Substitutions in a minibinder against Stappia beta-hydroxyacyl-ACP dehydratase

The target was beta-hydroxyacyl-ACP dehydratase from Stappia.

Target sequence: MLTPETGTVTDTASAASVKNLLAHRDPFLFVDHVEADSELLTARGTHRFDEGNWFFAGHFPGDPIVPGVLLLEMAAQTSNVLLGLRAGKTVKAYLVGSGNAAFKAPVLPGETVVAQARLTRDPGPQGNAGPGSFFSFKTSIRRGSVLCMRAELTLWWAD

Starting binder sequence: MSEAERELEARKRANDVAFRLLDEYGPEGEVTPEELMAILRKETDDPELHAYVYRRLKEILEPN

All structures were modelled, and whether a substitution strengthened, weakened or maintained binding was decided by computation, not by measurement.

1. The first variant carried Glu43Lys, and predicted binding was essentially unchanged. This position, in the binder's second helix, had no lasting contact with the target as either glutamate or lysine, which probably explains why a charge reversal was tolerated. Elsewhere, the binder's Glu30 gained a hydrogen bond to target Ser145, while its Ile60 lost a backbone hydrogen bond to target Gln116. The starting design was kept.

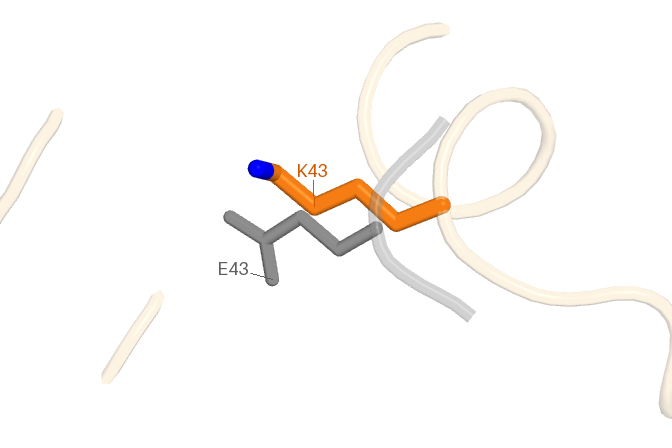
Glu43Lys, with the old side chain in gray and the new one in orange; target residues, blue in the close-ups, are too distant to appear here. Here and below, any dashes link polar atoms that lie close in one sampled model; the description keeps to bonds found in a majority of the models.

2. With Phe19Ile and Arg56Glu together, predicted affinity decreased. In the starting design, Phe19 on the first helix lay against target Thr42 and Arg118, while Arg56 on the third helix rested on target Leu40 and hydrogen-bonded to Thr42. The variant could not be placed reliably on the target. Isoleucine lacks the flat face of a ring, and glutamate lacks arginine's reach and hydrogen-bond donors, so either change could have been responsible. Neither was kept.

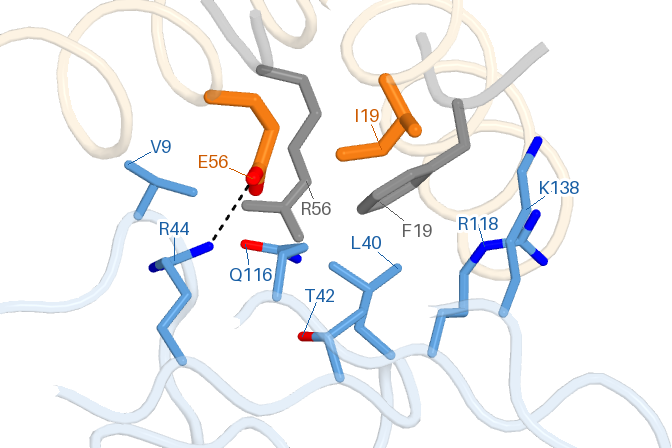
Phe19Ile and Arg56Glu, shown with target residues including Leu40, Thr42 and Arg118.

3. Leu22Ile, Gly29Arg and Glu62Leu were combined, and predicted binding was reduced. On the binder, Leu22 in the first helix had only grazed target Arg142, Gly29 in the following loop had grazed target Ser145, and Glu62 in the tail had made a backbone hydrogen bond to target Arg44. No dependable model of the new complex emerged. Adding a positive charge and removing a negative one may have been unfavorable on this arginine-rich surface, but the effects could not be separated, and all were dropped.

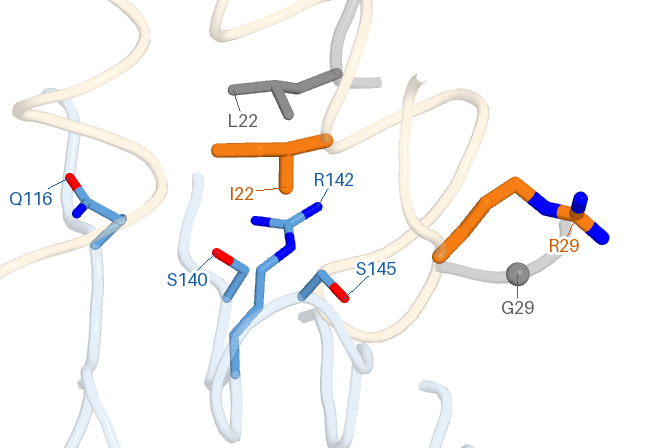
Leu22Ile and Gly29Arg, with the variant laid onto the earlier design's pose, beside target Gln116, Ser140, Arg142 and Ser145.

4. Phe19Asp left predicted affinity about where it was. Where the ring had lain against target Thr42 and Arg118, the aspartate formed a salt bridge with Arg118 and touched target Lys138. The binder shifted as well: its Asp16 took up a salt bridge with Arg118 as its Asp23 lost one, and its Asn15 left target Leu40 as its Leu8 arrived there. Charge pairing apparently made up for the lost packing, so an aromatic residue was not the only option here. The starting design remained the best so far.

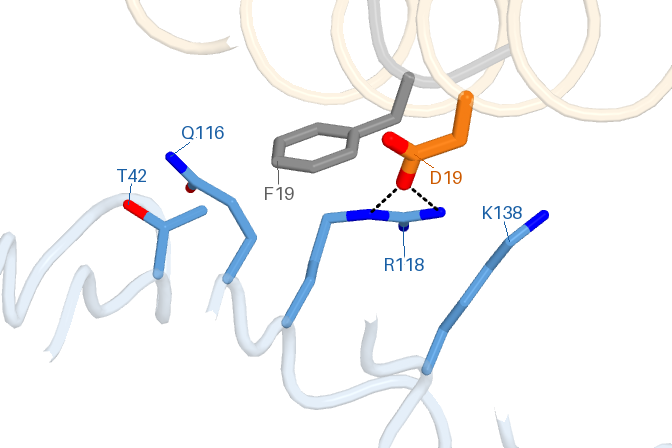
Phe19Asp, shown with target Thr42, Gln116, Arg118 and Lys138.

5. Pairing Asn15Asp with Arg56Phe reduced predicted binding. Both original residues, from the binder's first and third helices, had leaned on target Leu40, and Arg56 had also hydrogen-bonded to target Thr42. The variant's position on the target was uncertain. Phenylalanine cannot supply that side-chain hydrogen bond, and aspartate may be unwelcome against a leucine that follows the target's acidic Glu39. The pair was discarded, with suspicion again falling on the loss of Arg56, though it was not tested alone.

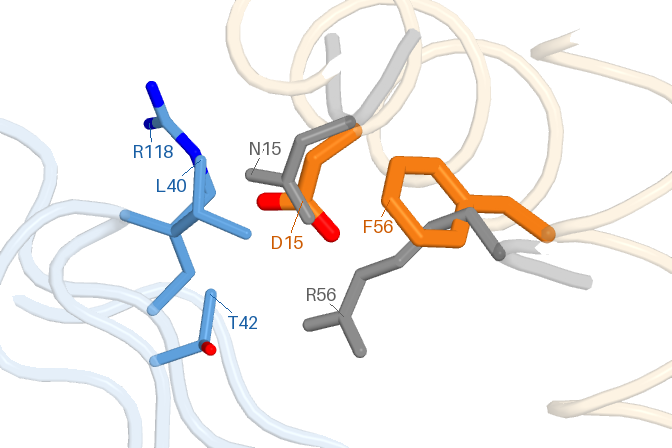
Asn15Asp and Arg56Phe, shown with target Leu40, Thr42 and Arg118.

6. Asn64Arg, at the binder's C-terminus, made no appreciable difference to predicted binding. The asparagine had hydrogen-bonded to target Glu35. Arginine turned this into a salt bridge, but also brought its positive charge close to target Arg44. The attraction and repulsion may have cancelled, or a chain end may simply have been too mobile to matter much. Asn64 stayed.

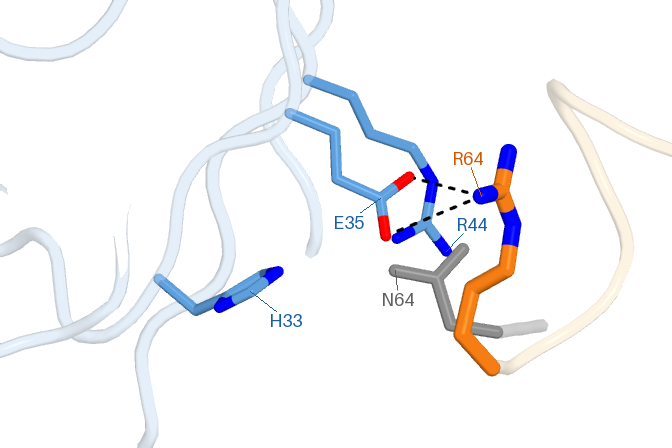
Asn64Arg, shown with target His33, Glu35 and Arg44.

7. For Leu22Arg, predicted affinity decreased. The leucine, in the binder's first helix, had made only glancing contact with target Arg142, and the arginine variant gave no trustworthy bound arrangement. A plausible reading is that it set one positive charge against another, although losing leucine could also have disturbed the binder's own packing. Even a position with little contact could therefore be sensitive, and the leucine was retained.

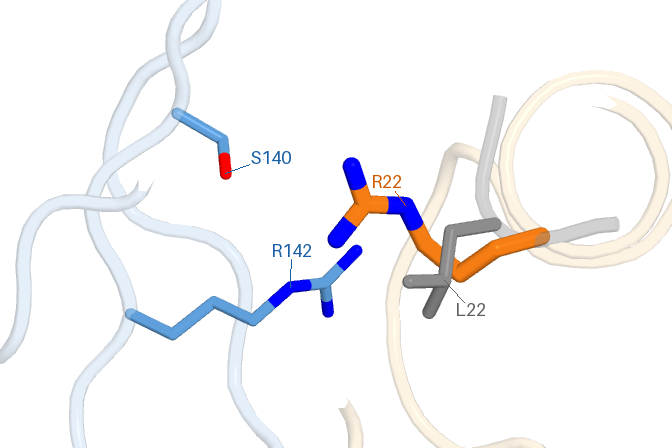
Leu22Arg, shown with target Ser140 and Arg142.

8. Gly26Glu and Leu61Phe came together, and predicted binding was improved. Gly26, near the end of the binder's first helix, had hardly reached target Arg142 and Leu147; glutamate formed a salt bridge with the former and lay against the latter. In the third helix, Leu61 had just brushed Arg142, whereas phenylalanine settled against target Ser145. The binder's Pro27 also met target Arg150 and its Glu30 hydrogen-bonded to Ser145, although Glu30 lost its packing against target Val146 and Ile60 its backbone bond to target Gln116. Both larger side chains seemed to turn marginal contacts into useful ones, so neither could take sole credit. This became the best design so far.

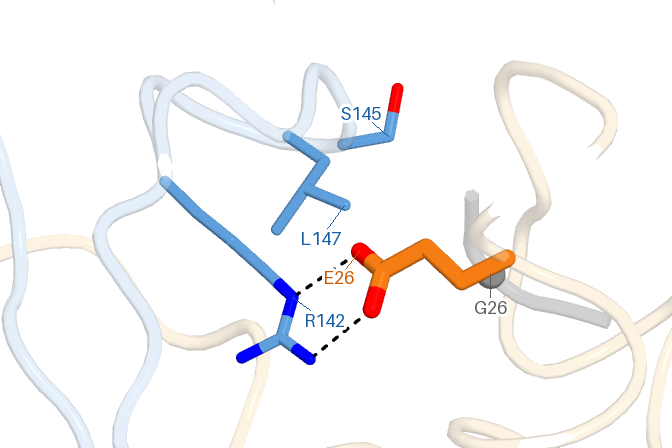
Gly26Glu, shown with target Arg142, Ser145 and Leu147.

9. On that background, Pro27Glu, Ile39Ala and Glu62Asp produced a large increase in predicted affinity. Pro27, at the end of the first helix, had touched target Arg150 and made a backbone hydrogen bond to target Lys104; glutamate formed salt bridges with both. The binder's Glu26 switched from target Arg142 and Leu147 to a salt bridge with Arg150, and its Phe19 packed against target Thr42. Binder position 39, in the second helix, stayed clear of the target, and Asp62 preserved the backbone bond to target Arg44. Neighboring acids facing a basic patch offered the most visible explanation, though the other substitutions may have contributed. All three were carried forward.

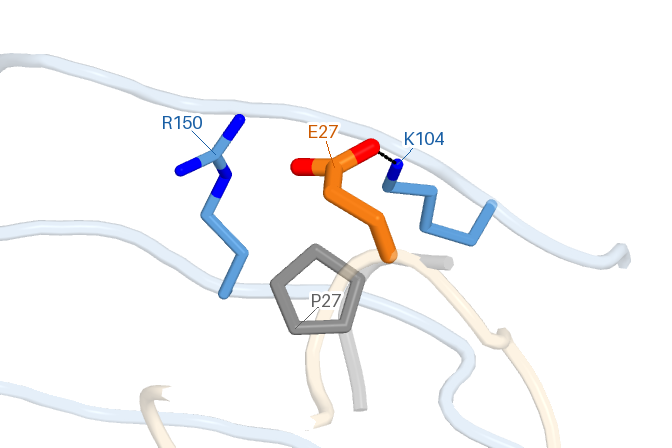
Pro27Glu, shown with target Lys104 and Arg150.

10. Gly29Asn with Glu30Asp, both in the loop after the binder's first helix, lowered predicted affinity. Asn29 kept the main-chain hydrogen bond that glycine had made with the backbone of target Leu147. Asp30 still hydrogen-bonded to target Ser145, but no longer packed against it or target Val146, and the binder's Glu26 lost its packing against target Arg150. The shorter acid may have covered too little surface, or the loop may have needed glycine's freedom. Both were set aside.

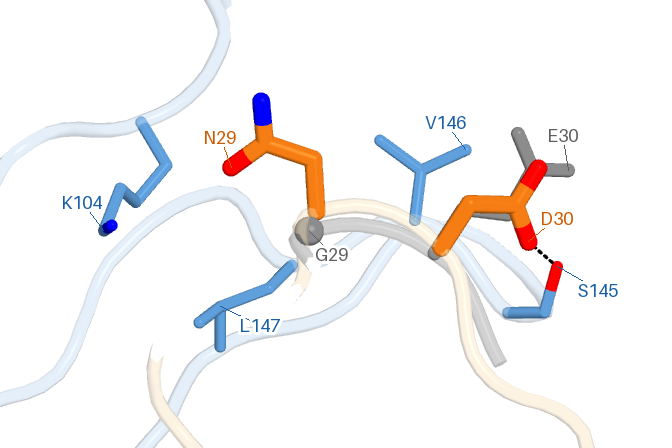
Glu30Asp and Gly29Asn, shown with target Lys104, Ser145, Val146 and Leu147.

11. Predicted binding was unchanged by Ala38Glu. Neither side chain at this site in the binder's second helix made sustained contact with the target. An extra negative charge was apparently of no use without a partner within reach, and the alanine was kept.

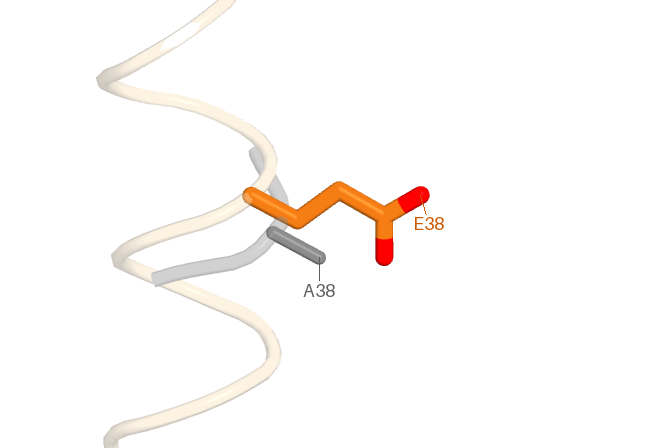
Ala38Glu, with no target residue near enough to be drawn.

12. Thr44Asn left predicted affinity much the same. This binder residue, in the loop after the second helix, did not engage the target before or after the exchange of one small polar side chain for another. The binder's Phe19 lost its contact with target Thr42, at no evident cost. The best design so far stood.

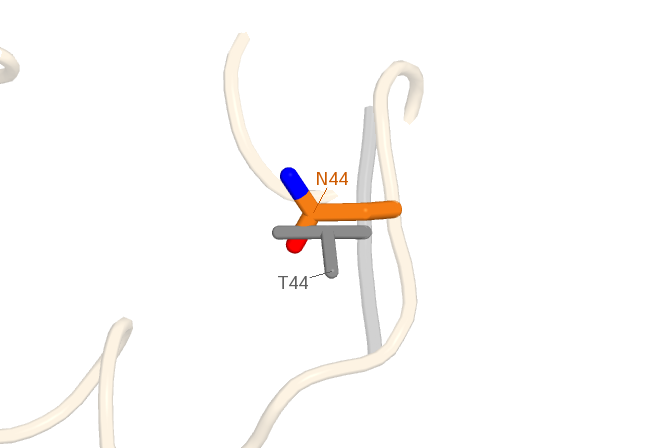
Thr44Asn in the binder, with no target residue close enough to show.

13. Glu30Tyr, Thr32Leu and Pro63Leu together sharply reduced predicted binding. In the binder's first loop, Glu30 had hydrogen-bonded to target Ser145 and packed against it and Val146, while Thr32 had skimmed Ser145. Pro63, in the tail, had lightly touched target Arg44, Thr46, Thr112 and Val114. The variant had no credible bound model. Bulkier, more hydrophobic residues may have crowded these sites or altered the loop shapes, but no single cause could be identified. None was adopted.

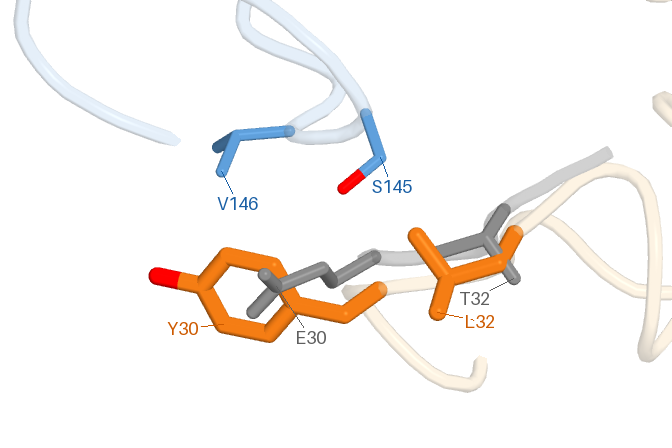
Glu30Tyr and Thr32Leu, shown with target Ser145 and Val146.

14. With Ile60Met alone, predicted affinity increased. Isoleucine, near the end of the binder's third helix, had packed against target Gln116 and made a backbone hydrogen bond to it. Methionine kept only the packing, and the binder's Phe19 now reached Gln116 too. Salt bridges from binder Asp23 to target Arg118 and from binder Glu27 to target Arg150 were lost. The contacts did not fully explain the gain, but a flexible, unbranched side chain may have allowed a closer fit around Gln116. This variant became the best design so far.

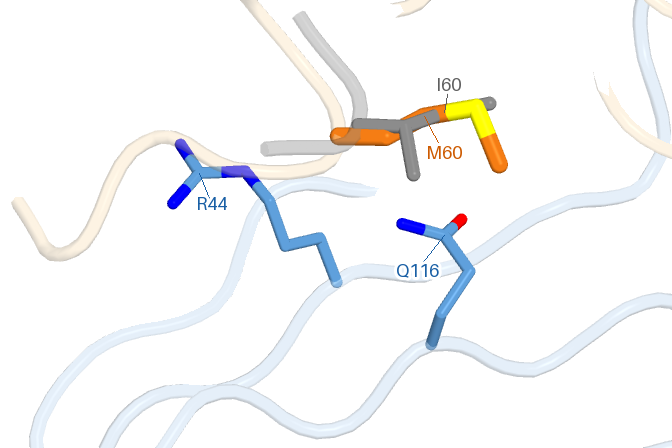
Ile60Met, shown with target Arg44 and Gln116.

15. Glu26Gly and Asp62Glu restored two starting residues, and predicted binding was reduced. Glu26 had packed against target Arg150 and formed a salt bridge with it; glycine offered only a backbone hydrogen bond to target Arg142. Position 62 kept its backbone bond to target Arg44. The binder's Gly29 and Asn64 lost their backbone bonds to target Leu147 and Arg44, respectively, and new salt bridges from its Asp23 and Glu27 to target Arg118 and Lys138 evidently did not compensate. The result was consistent with a useful role for Glu26, without isolating it. Glu26 and Asp62 were retained.

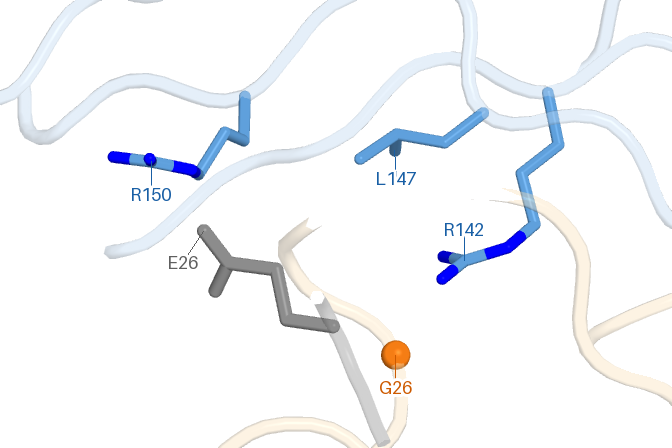
Glu26Gly, shown with target Arg142, Leu147 and Arg150.

16. Combining Gly29Asp with Glu59Leu caused a large drop in predicted affinity. The backbone hydrogen bonds survived at both sites, from binder loop position 29 to target Leu147 and from third-helix position 59 to target Arg44. The binder's Asp23 and Glu27 even regained salt bridges with target Arg118 and Arg150, so the contacts did not account for the drop. Strain in the loop or the loss of an acid near Arg44 were possible causes. Neither substitution was kept.

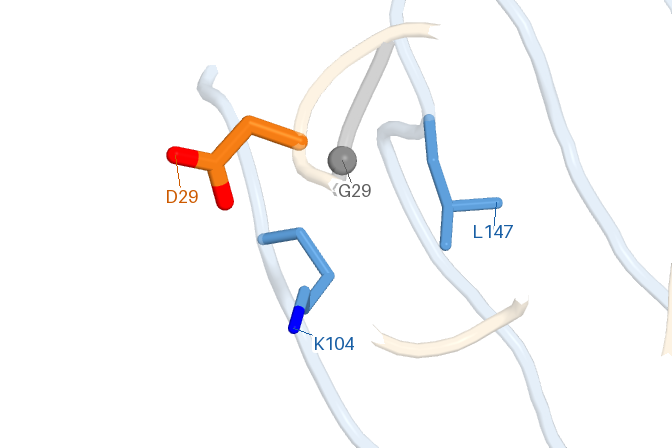
Gly29Asp, shown with target Lys104 and Leu147.

17. Predicted binding was greatly reduced by Phe61Val. The ring, on the binder's third helix, had lain against target Arg142 and Ser145, whereas valine touched Arg142 and Gly144. The binder's Glu30 lost its hydrogen bond to Ser145, and its Arg56 let go of target Leu40 and Thr42. New contacts from binder Leu22 to Arg142 and binder Glu26 to target Lys104 did not make up the difference. Because this was a single substitution, it suggested that the large ring helped seat the whole binder. Phe61 stayed.

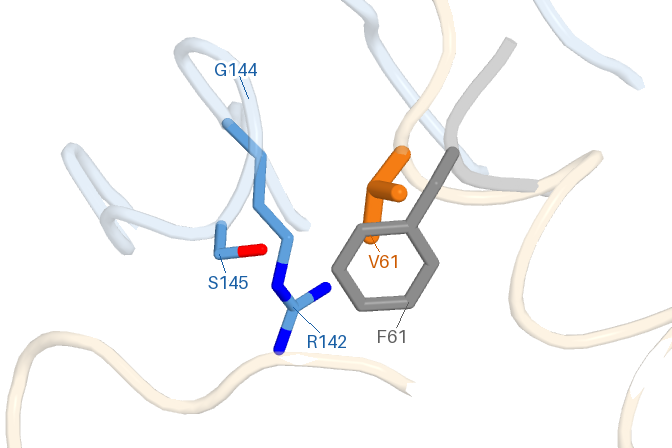
Phe61Val, shown with target Arg142, Gly144 and Ser145.

18. Ala4Val and Thr32Ile together lowered predicted affinity steeply. Ala4, early in the binder's first helix, had no persistent target contact, and Thr32 in the loop had only brushed target Ser145. The variant could not be positioned with confidence, and such slight contacts explained little. Valine is less favorable in a helix than alanine, and isoleucine removes a hydroxyl that might have steadied the start of the second helix, so the cause may have lain within the binder. Both were rejected.

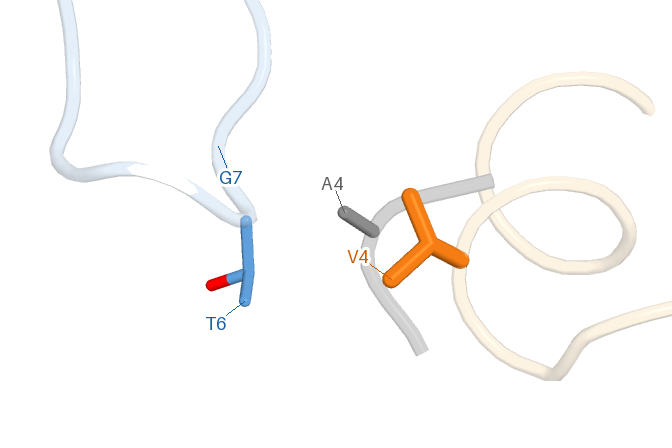
Ala4Val, with the variant laid onto the earlier design's pose, beside target Thr6 and Gly7.

The best design overall was variant 14, which carried Gly26Glu, Pro27Glu, Ile39Ala, Ile60Met, Leu61Phe and Glu62Asp. Its predicted binding was greatly improved over the start, and its interface was modelled with confidence.

Final binder sequence: MSEAERELEARKRANDVAFRLLDEYEEEGEVTPEELMAALRKETDDPELHAYVYRRLKEMFDPN

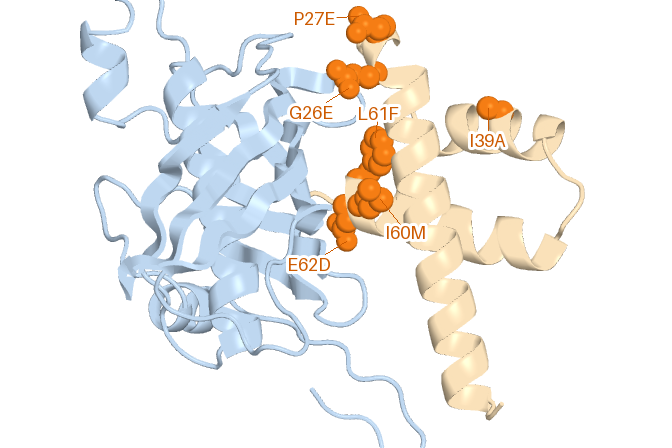
The whole final complex, with the target in pale blue, the binder in pale orange and the side chains that differ from the start as orange spheres.

For this target, the predictions favored acidic side chains facing its basic residues: binder Glu26 at Arg150, Glu27 at Lys104 and Asp23 at Lys138. Single substitutions gave the clearest guidance, favoring a large ring over valine at binder position 61, against target Arg142 and Ser145, and methionine over isoleucine at position 60, against target Gln116. Binder position 19, near target Arg118, accepted either phenylalanine or aspartate in the starting design.

The rest of the modelled interface rested on binder Arg11 pairing with target Asp37, binder Arg56 hydrogen-bonding to target Thr42, and both joining binder Lys12 and Asn15 around target Leu40. The binder's loop made main-chain bonds from Gly29 and Val31 to target Leu147 and Ser145, while its Glu59, Asp62 and Asn64 made backbone bonds to target Arg44.

The predictions argued against arginine at binder position 22 and offered no reward for the substitutions at positions 38, 43 and 44, away from the interface. They also favored leaving the binder's Gly29, Glu30, Thr32 and Arg56 alone, since every variant that replaced one had lower predicted affinity, although always in the company of other substitutions.